The target is an anti-anti-sigma factor from Legionella.

Target sequence: MNSSSFIPAEHLLFTTVEAERKRLLDYCCSSTGKLLTIDLNKVSQCDSAGLAFLIEFKRLARIYNKQGKIKGITNAIFALAEFCGVDQILVEEHQE

Starting binder, an 86-residue minibinder: NILEKLRKIIKKVAKAAKSKKSEEAITKVIKSLLKEVVDIIQIFLDSPDFDEDDEDGGDFFQFAQEYFKLAEYLKLFLKFLKKKKK

Co-folded model of the target and the binder:
Amino acid sequence: MNSSSFIPAEHLLFTTVEAERKRLLDYCCSSTGKLLTIDLNKVSQCDSAGLAFLIEFKRLARIYNKQGKIKGITNAIFALAEFCGVDQILVEEHQE
Amino acid sequence: NILEKLRKIIKKVAKAAKSKKSEEAITKVIKSLLKEVVDIIQIFLDSPDFDEDDEDGGDFFQFAQEYFKLAEYLKLFLKFLKKKKK
């Protein structure tokens, strides 16, 4: 069984993350594999709400007993995560 | 509650700024408070429970949004202080 990556909208901002979370929940629930992946390659704008969305992804993956992997973290996203103290959470891989 | 911890962070940062502490001292206060919040986030991740009302993102997602927004403002505030050497 192959799991596909979740590809967020181009903007992960305060105005978009609520709709994106609903899509993410659907992805996490319907995936059949043990690995959930977010691919940030298309994301051009990410603010603090976008970071919260990524942390929520990590929480959701654990709720469904799956590993949550994030690909394409930009230097800007990582710098904000590092200041907030959650950079290790974003890059951490959890094996069931 | 989690929102009350955010209010306490704001009060402590304001107190440090009002006392005219150095930029280094204010930075230490901010980072110590952020670490307390990160410990809470880690607890949720290590022992995730379903929220009773999880349909629209739950209390955790709302808390995370507020926390990271506050942290972003605090980062900009510290950057401003570093540029204003007096």

Every structure here is a prediction, and each effect on binding is judged from those models, with nothing measured.

## Loop and third helix

Our first mutant, G57→A + F60→Y + E72→R, scores far below the starting design, our initial reference. It has no reliable pose, so we have only the old contacts to go on. Binder F60 lies against target I55, E56 and R59, binder E72 hydrogen-bonds to target S48, and G57 sits in a loop. An added hydroxyl, a reversed charge or a stiffer loop could each be responsible.

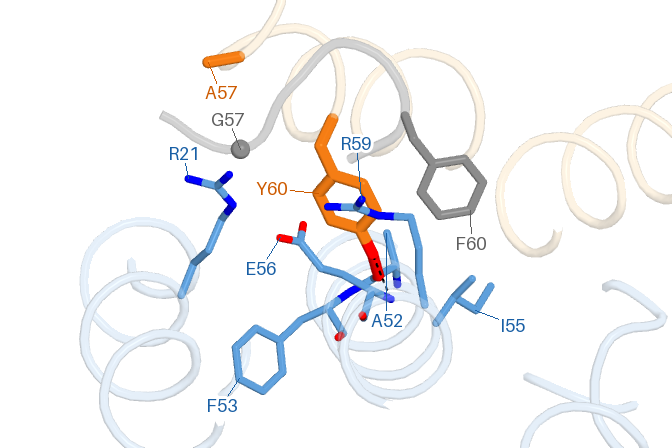
F60→Y and G57→A near target R21, I55, E56 and R59, with old side chains gray, new ones orange and target residues blue. Here and below, any dashes link polar atoms that lie close in one sampled model; a bond that most other predictions lack is treated as absent in the text.

## Positions 45 and 68

L45→Q + F68→M is predicted to be very harmful, and the binder's placement becomes uncertain. In the reference, L45 on the second helix rests against target K58, R59, R62 and I89. F68, on the third, nestles among target S48, L51, A52, I55, C84 and V86. One site gains polarity and the other loses a rigid ring, so both plausibly lose nonpolar packing.

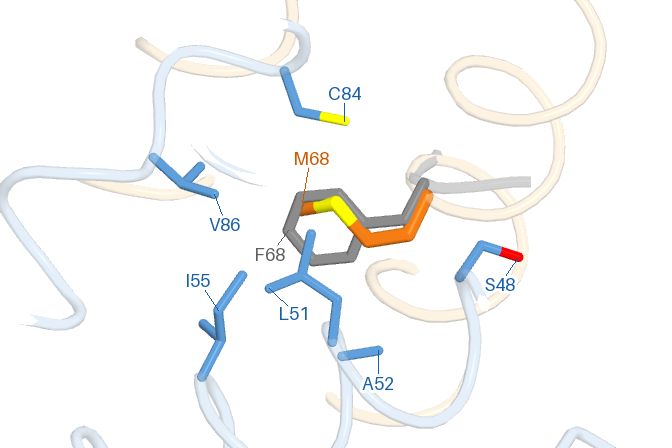
F68→M among target L51, A52, I55, C84 and V86.

## Positions 44, 54 and 75

F44→Y + D54→E + K75→M scores level with the reference, which we keep. The new tyrosine only grazes target R59, the loop glutamate makes a backbone hydrogen bond to target R21, and methionine takes over the lysine's contact with target F83. Binder Q65 also gains a hydrogen bond to target E18. New contacts, then, need not mean a better design.

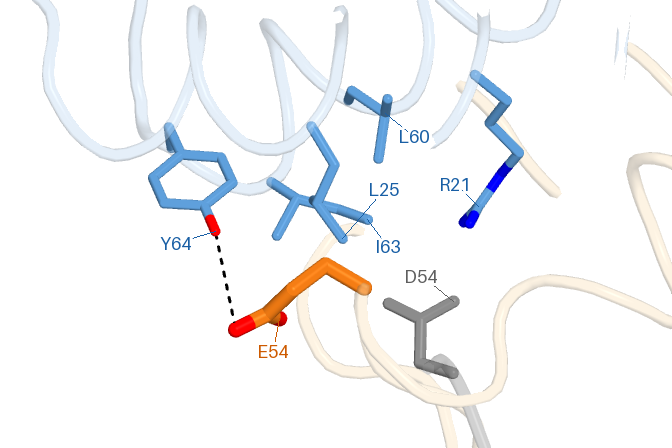
D54→E near target R21 and L25, with the old binder overlaid on the new pose.

## Tyrosine and methionine

Without the loop mutation, F44→Y + K75→M is predicted to be harmless, though no better. Again Y44 just brushes target R59 and M75 meets target F83. Lysine's hydrocarbon stem can already lie against a ring, which may be why methionine adds little.

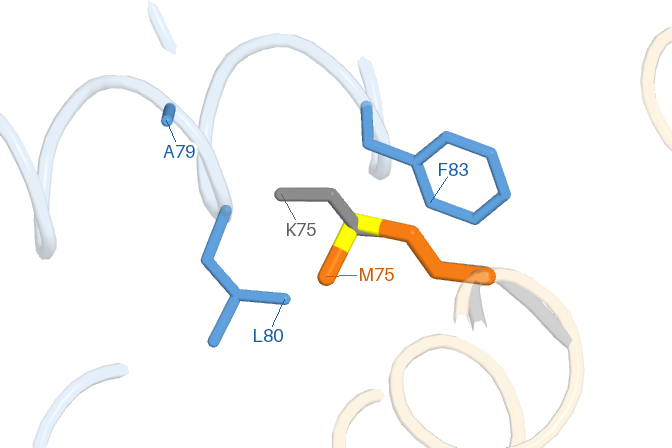
K75→M beside target A79, L80 and F83.

## Histidine and isoleucine

L45→H + F60→I falls far below the reference and yields no trustworthy complex. Both original binder residues touch target R59, presumably along its carbon chain. Histidine is more polar than leucine, and isoleucine is shorter than phenylalanine, so either could loosen this patch.

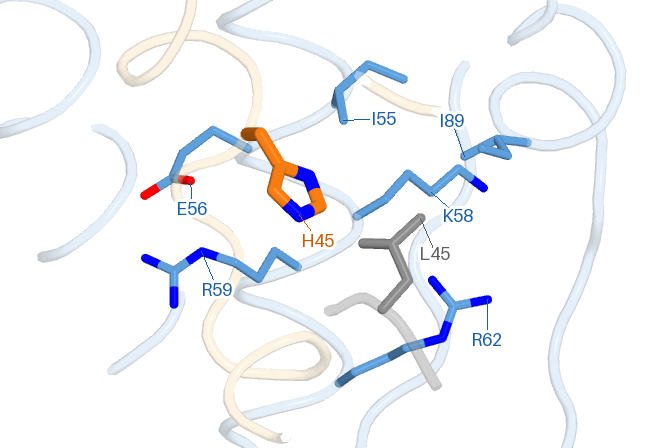
L45→H near target K58, R59, R62 and I89, with the mutant overlaid on the earlier pose.

## Glutamate and methionine

For D54→E + K75→M, the prediction is essentially no change. E54 again makes a backbone hydrogen bond to target R21, and M75 keeps the contact with target F83. Both mutations seem tolerated, but we leave them behind.

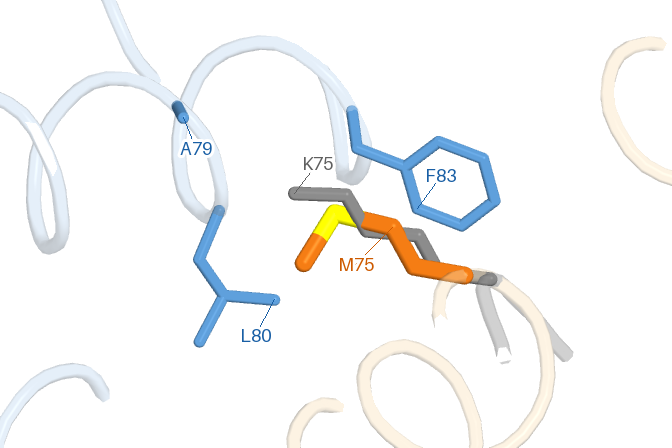
K75→M next to target L80 and F83.

## Positions 54 and 69

D54→S + K69→R is also predicted to be harmless. Neither aspartate nor serine at binder position 54 holds a steady contact here. Arginine keeps the positive charge at 69 and skims target F14 and S48, where lysine skimmed only S48. These look like peripheral positions, and the reference stands.

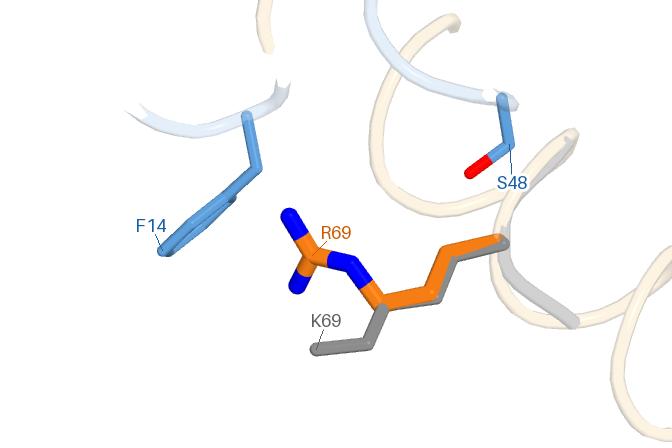
K69→R near target F14 and S48.

## Along the third helix

A64→L + A71→M + K75→M scores above the reference. Binder A64 touched target A52, and leucine now reaches I55 too. M71 keeps the alanine's partners, target F83 and C84, while M75 spans target L80 and F83.

The neighbors adjust. Binder I30 picks up target F83, L34 shifts from F83 to C84, and Q65 bonds to E18, while binder F60 lets go of I55 and E56. Larger nonpolar side chains probably cover this hydrophobic surface more fully. K75→M brought no gain in earlier combinations, which points toward the alanine replacements, but none is isolated. All three go into the new reference.

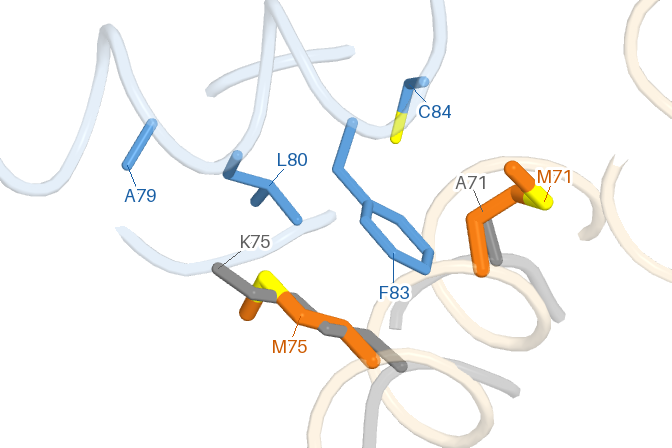
A71→M and K75→M against target A79, L80, F83 and C84.

## Along the second helix

L34→R + F44→Y comes out about even with that reference. Arginine preserves the leucine's contact with target C84, adds G85 and hydrogen-bonds to the backbone of F83, while Y44 stays at the fringe. Binder Q65 loses its bond to target E18, so gains and losses may cancel. We keep neither mutation.

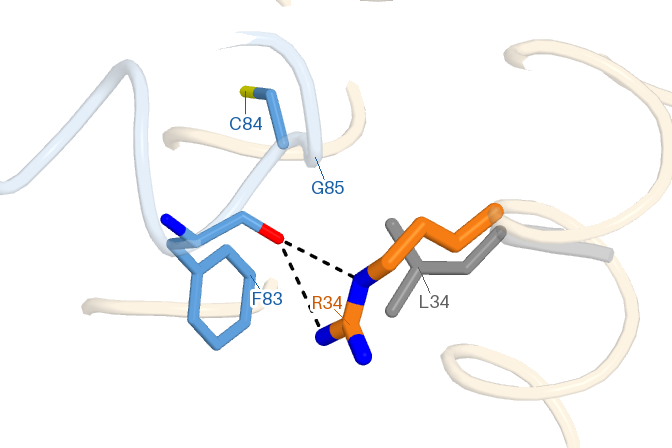
L34→R beside target F83, C84 and G85.

## Positions 54 and 65

D54→E + Q65→K is predicted to be harmless, with no advantage to carry forward. Lysine retains the glutamine's contacts with target F14 and A52 and turns its hydrogen bond with E18 into a salt bridge. Meanwhile, binder position 54 loses the backbone hydrogen bond that D54 makes to target R21 in this reference. One effect may offset the other.

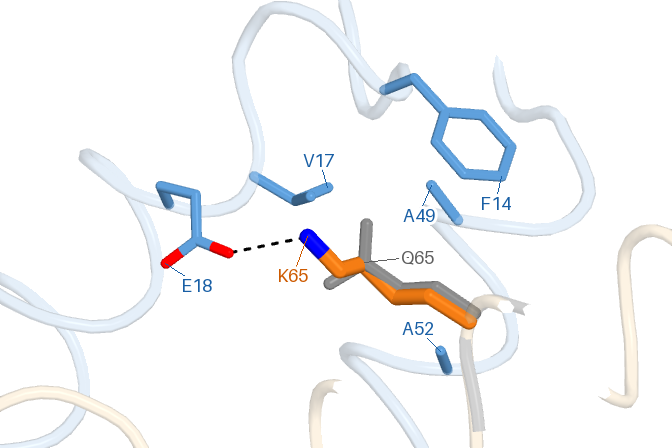
Q65→K among target F14, V17, E18, A49 and A52.

## Serine and tyrosine

The mutant L45→S + F68→Y scores far below the reference, with no dependable binding pose. Serine is probably too short to reproduce the leucine's packing against target K58, R59 and I89. Tyrosine brings a hydroxyl to the largely nonpolar site around target L51, I55 and V86, where it may lack room or a partner. We cannot separate the two.

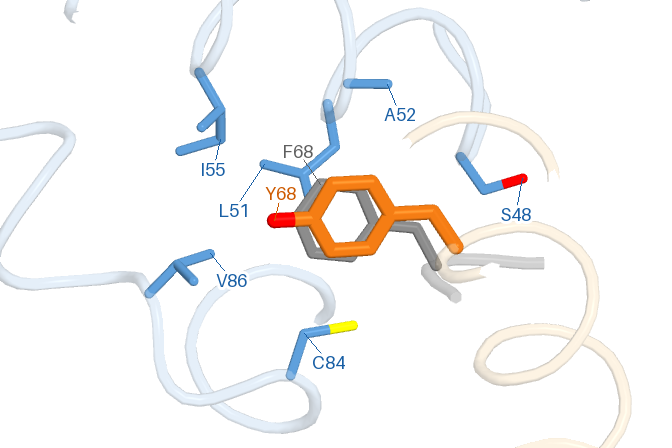
F68→Y among target S48, L51, I55, C84 and V86.

## Glutamine and two acids

L45→Q + D54→E + E72→D is predicted to be harmful. Q45 keeps the leucine's neighbors and even adds hydrogen bonds to the backbone of target I55 and R59. But E54 loses touch with target R21, and the shorter D72, though still bonded to target S48, no longer reaches L80. Perhaps the new polar bonds cannot repay the lost hydrophobic contact. The drop is smaller than when L45→Q came with F68→M, hinting that F68 matters.

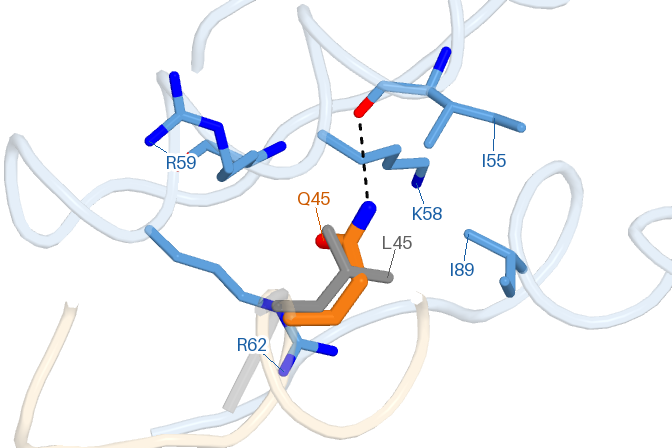
L45→Q near target I55, K58, R59, R62 and I89.

## Positions 55 and 61

E55→D + F61→I scores below the reference. Binder E55 only grazed target K22, so the ring is the likelier loss. F61 spreads across target V17, E18, R21, A52, F53 and E56, whereas isoleucine misses V17 and E18. Nearby, binder Q65 and K69 lose target F14, and Q65 its bond to E18. This patch seems to suit a broad, flat side chain.

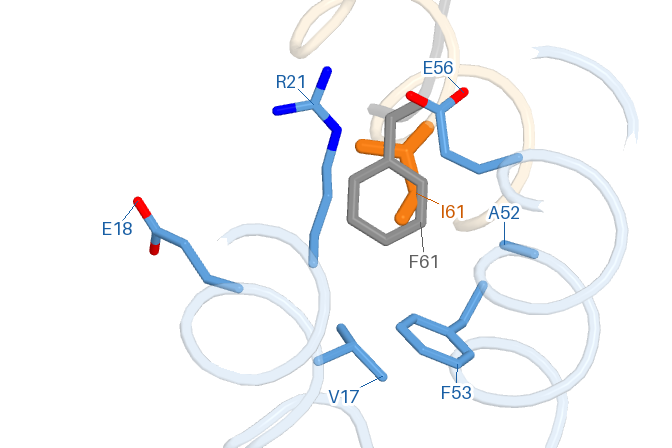
F61→I against target V17, E18, R21, A52, F53 and E56.

## Serine and lysine

D53→S + Q65→K is predicted to be helpful, and becomes our reference. K65 forms the salt bridge with target E18 and adds A49 to its contacts with F14 and A52. Binder D49 gains a backbone hydrogen bond to target R59 and L64 reaches E56, though F61 loses E18.

Binder position 53 has no steady contact before or after, so any effect from it is presumably indirect. Since Q65→K gave no gain alongside D54→E, the credit belongs to the pair.

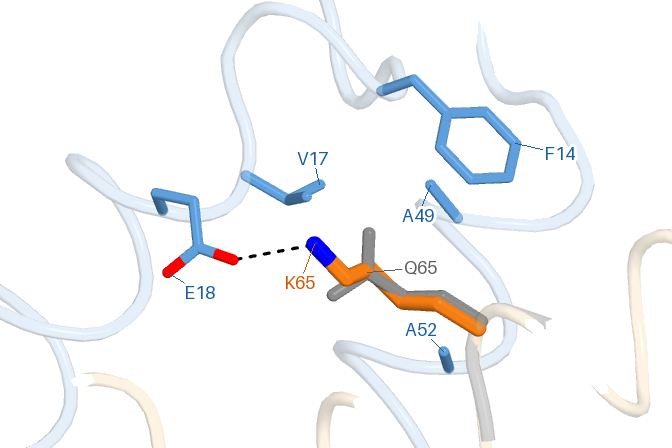
Q65→K beside target F14, E18, A49 and A52.

## Positions 44 and 57

With F44→Y + G57→A, the design scores below the reference. Y44 now settles against target R59, and A57, like the glycine, only brushes the target. Yet binder D49 and D54 lose their backbone hydrogen bonds to target R59 and R21, and I30 leaves F83. F44→Y was tolerated in earlier combinations, so I suspect the loop needs glycine's flexibility.

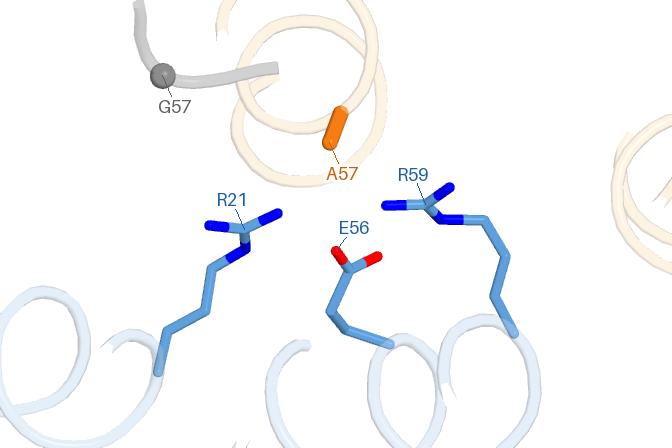
G57→A near target R21, E56 and R59, with the old binder overlaid on the new pose.

## Positions 57, 64 and 68

G57→Q + L64→F + F68→M is predicted to be very harmful. Q57 and M68 gain backbone hydrogen bonds to target R21 and S48, respectively. However, M68 loses target I55, F64 loses E56, and binder I30, P48 and D49 lose contacts as well. Moving the ring from 68 to 64 may spoil the fit, although the missing glycine could also contribute.

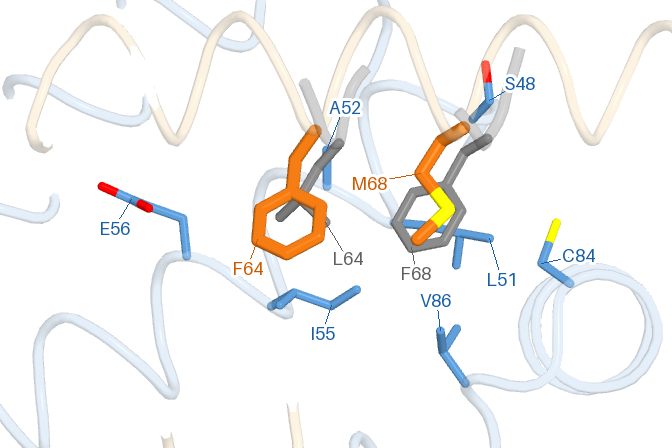
F68→M and L64→F among target S48, L51, A52, I55, E56 and C84.

## What this target wants

The best design carries D53→S + A64→L + Q65→K + A71→M + K75→M. It scores far above the start, and its interface is predicted with confidence.

Final sequence: NILEKLRKIIKKVAKAAKSKKSEEAITKVIKSLLKEVVDIIQIFLDSPDFDESDEDGGDFFQFLKEYFKLMEYLMLFLKFLKKKKK

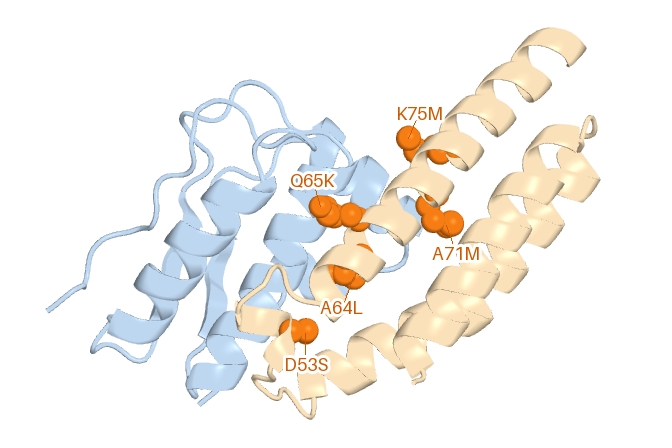
The whole final complex, with the target pale blue, the binder pale orange and the mutated side chains as orange spheres.

The predictions favor a largely nonpolar face on the binder's third helix. That means phenylalanine at 68 among target L51, I55 and V86, phenylalanine at 61 over V17 and F53, and leucine at 64 against A52 and I55. Methionines at 71 and 75 cover the region around target F83. Binder L45 and F60 lie along target R59, so even a charged residue can offer a packing surface.

Around this core, the models favor lysine at 65 facing target E18, together with serine at 53, and keeping glutamate at 72 beside target S48 and L80. Binder positions 34, 44, 54 and 69 appear more forgiving.

Every mutant that puts a polar residue at 45, replaces F60, F61 or F68, or gives up G57 is predicted to be harmful, though each carries other mutations too. The predictions favor leaving those residues in place, and avoiding trades of close hydrophobic packing for extra hydrogen bonds.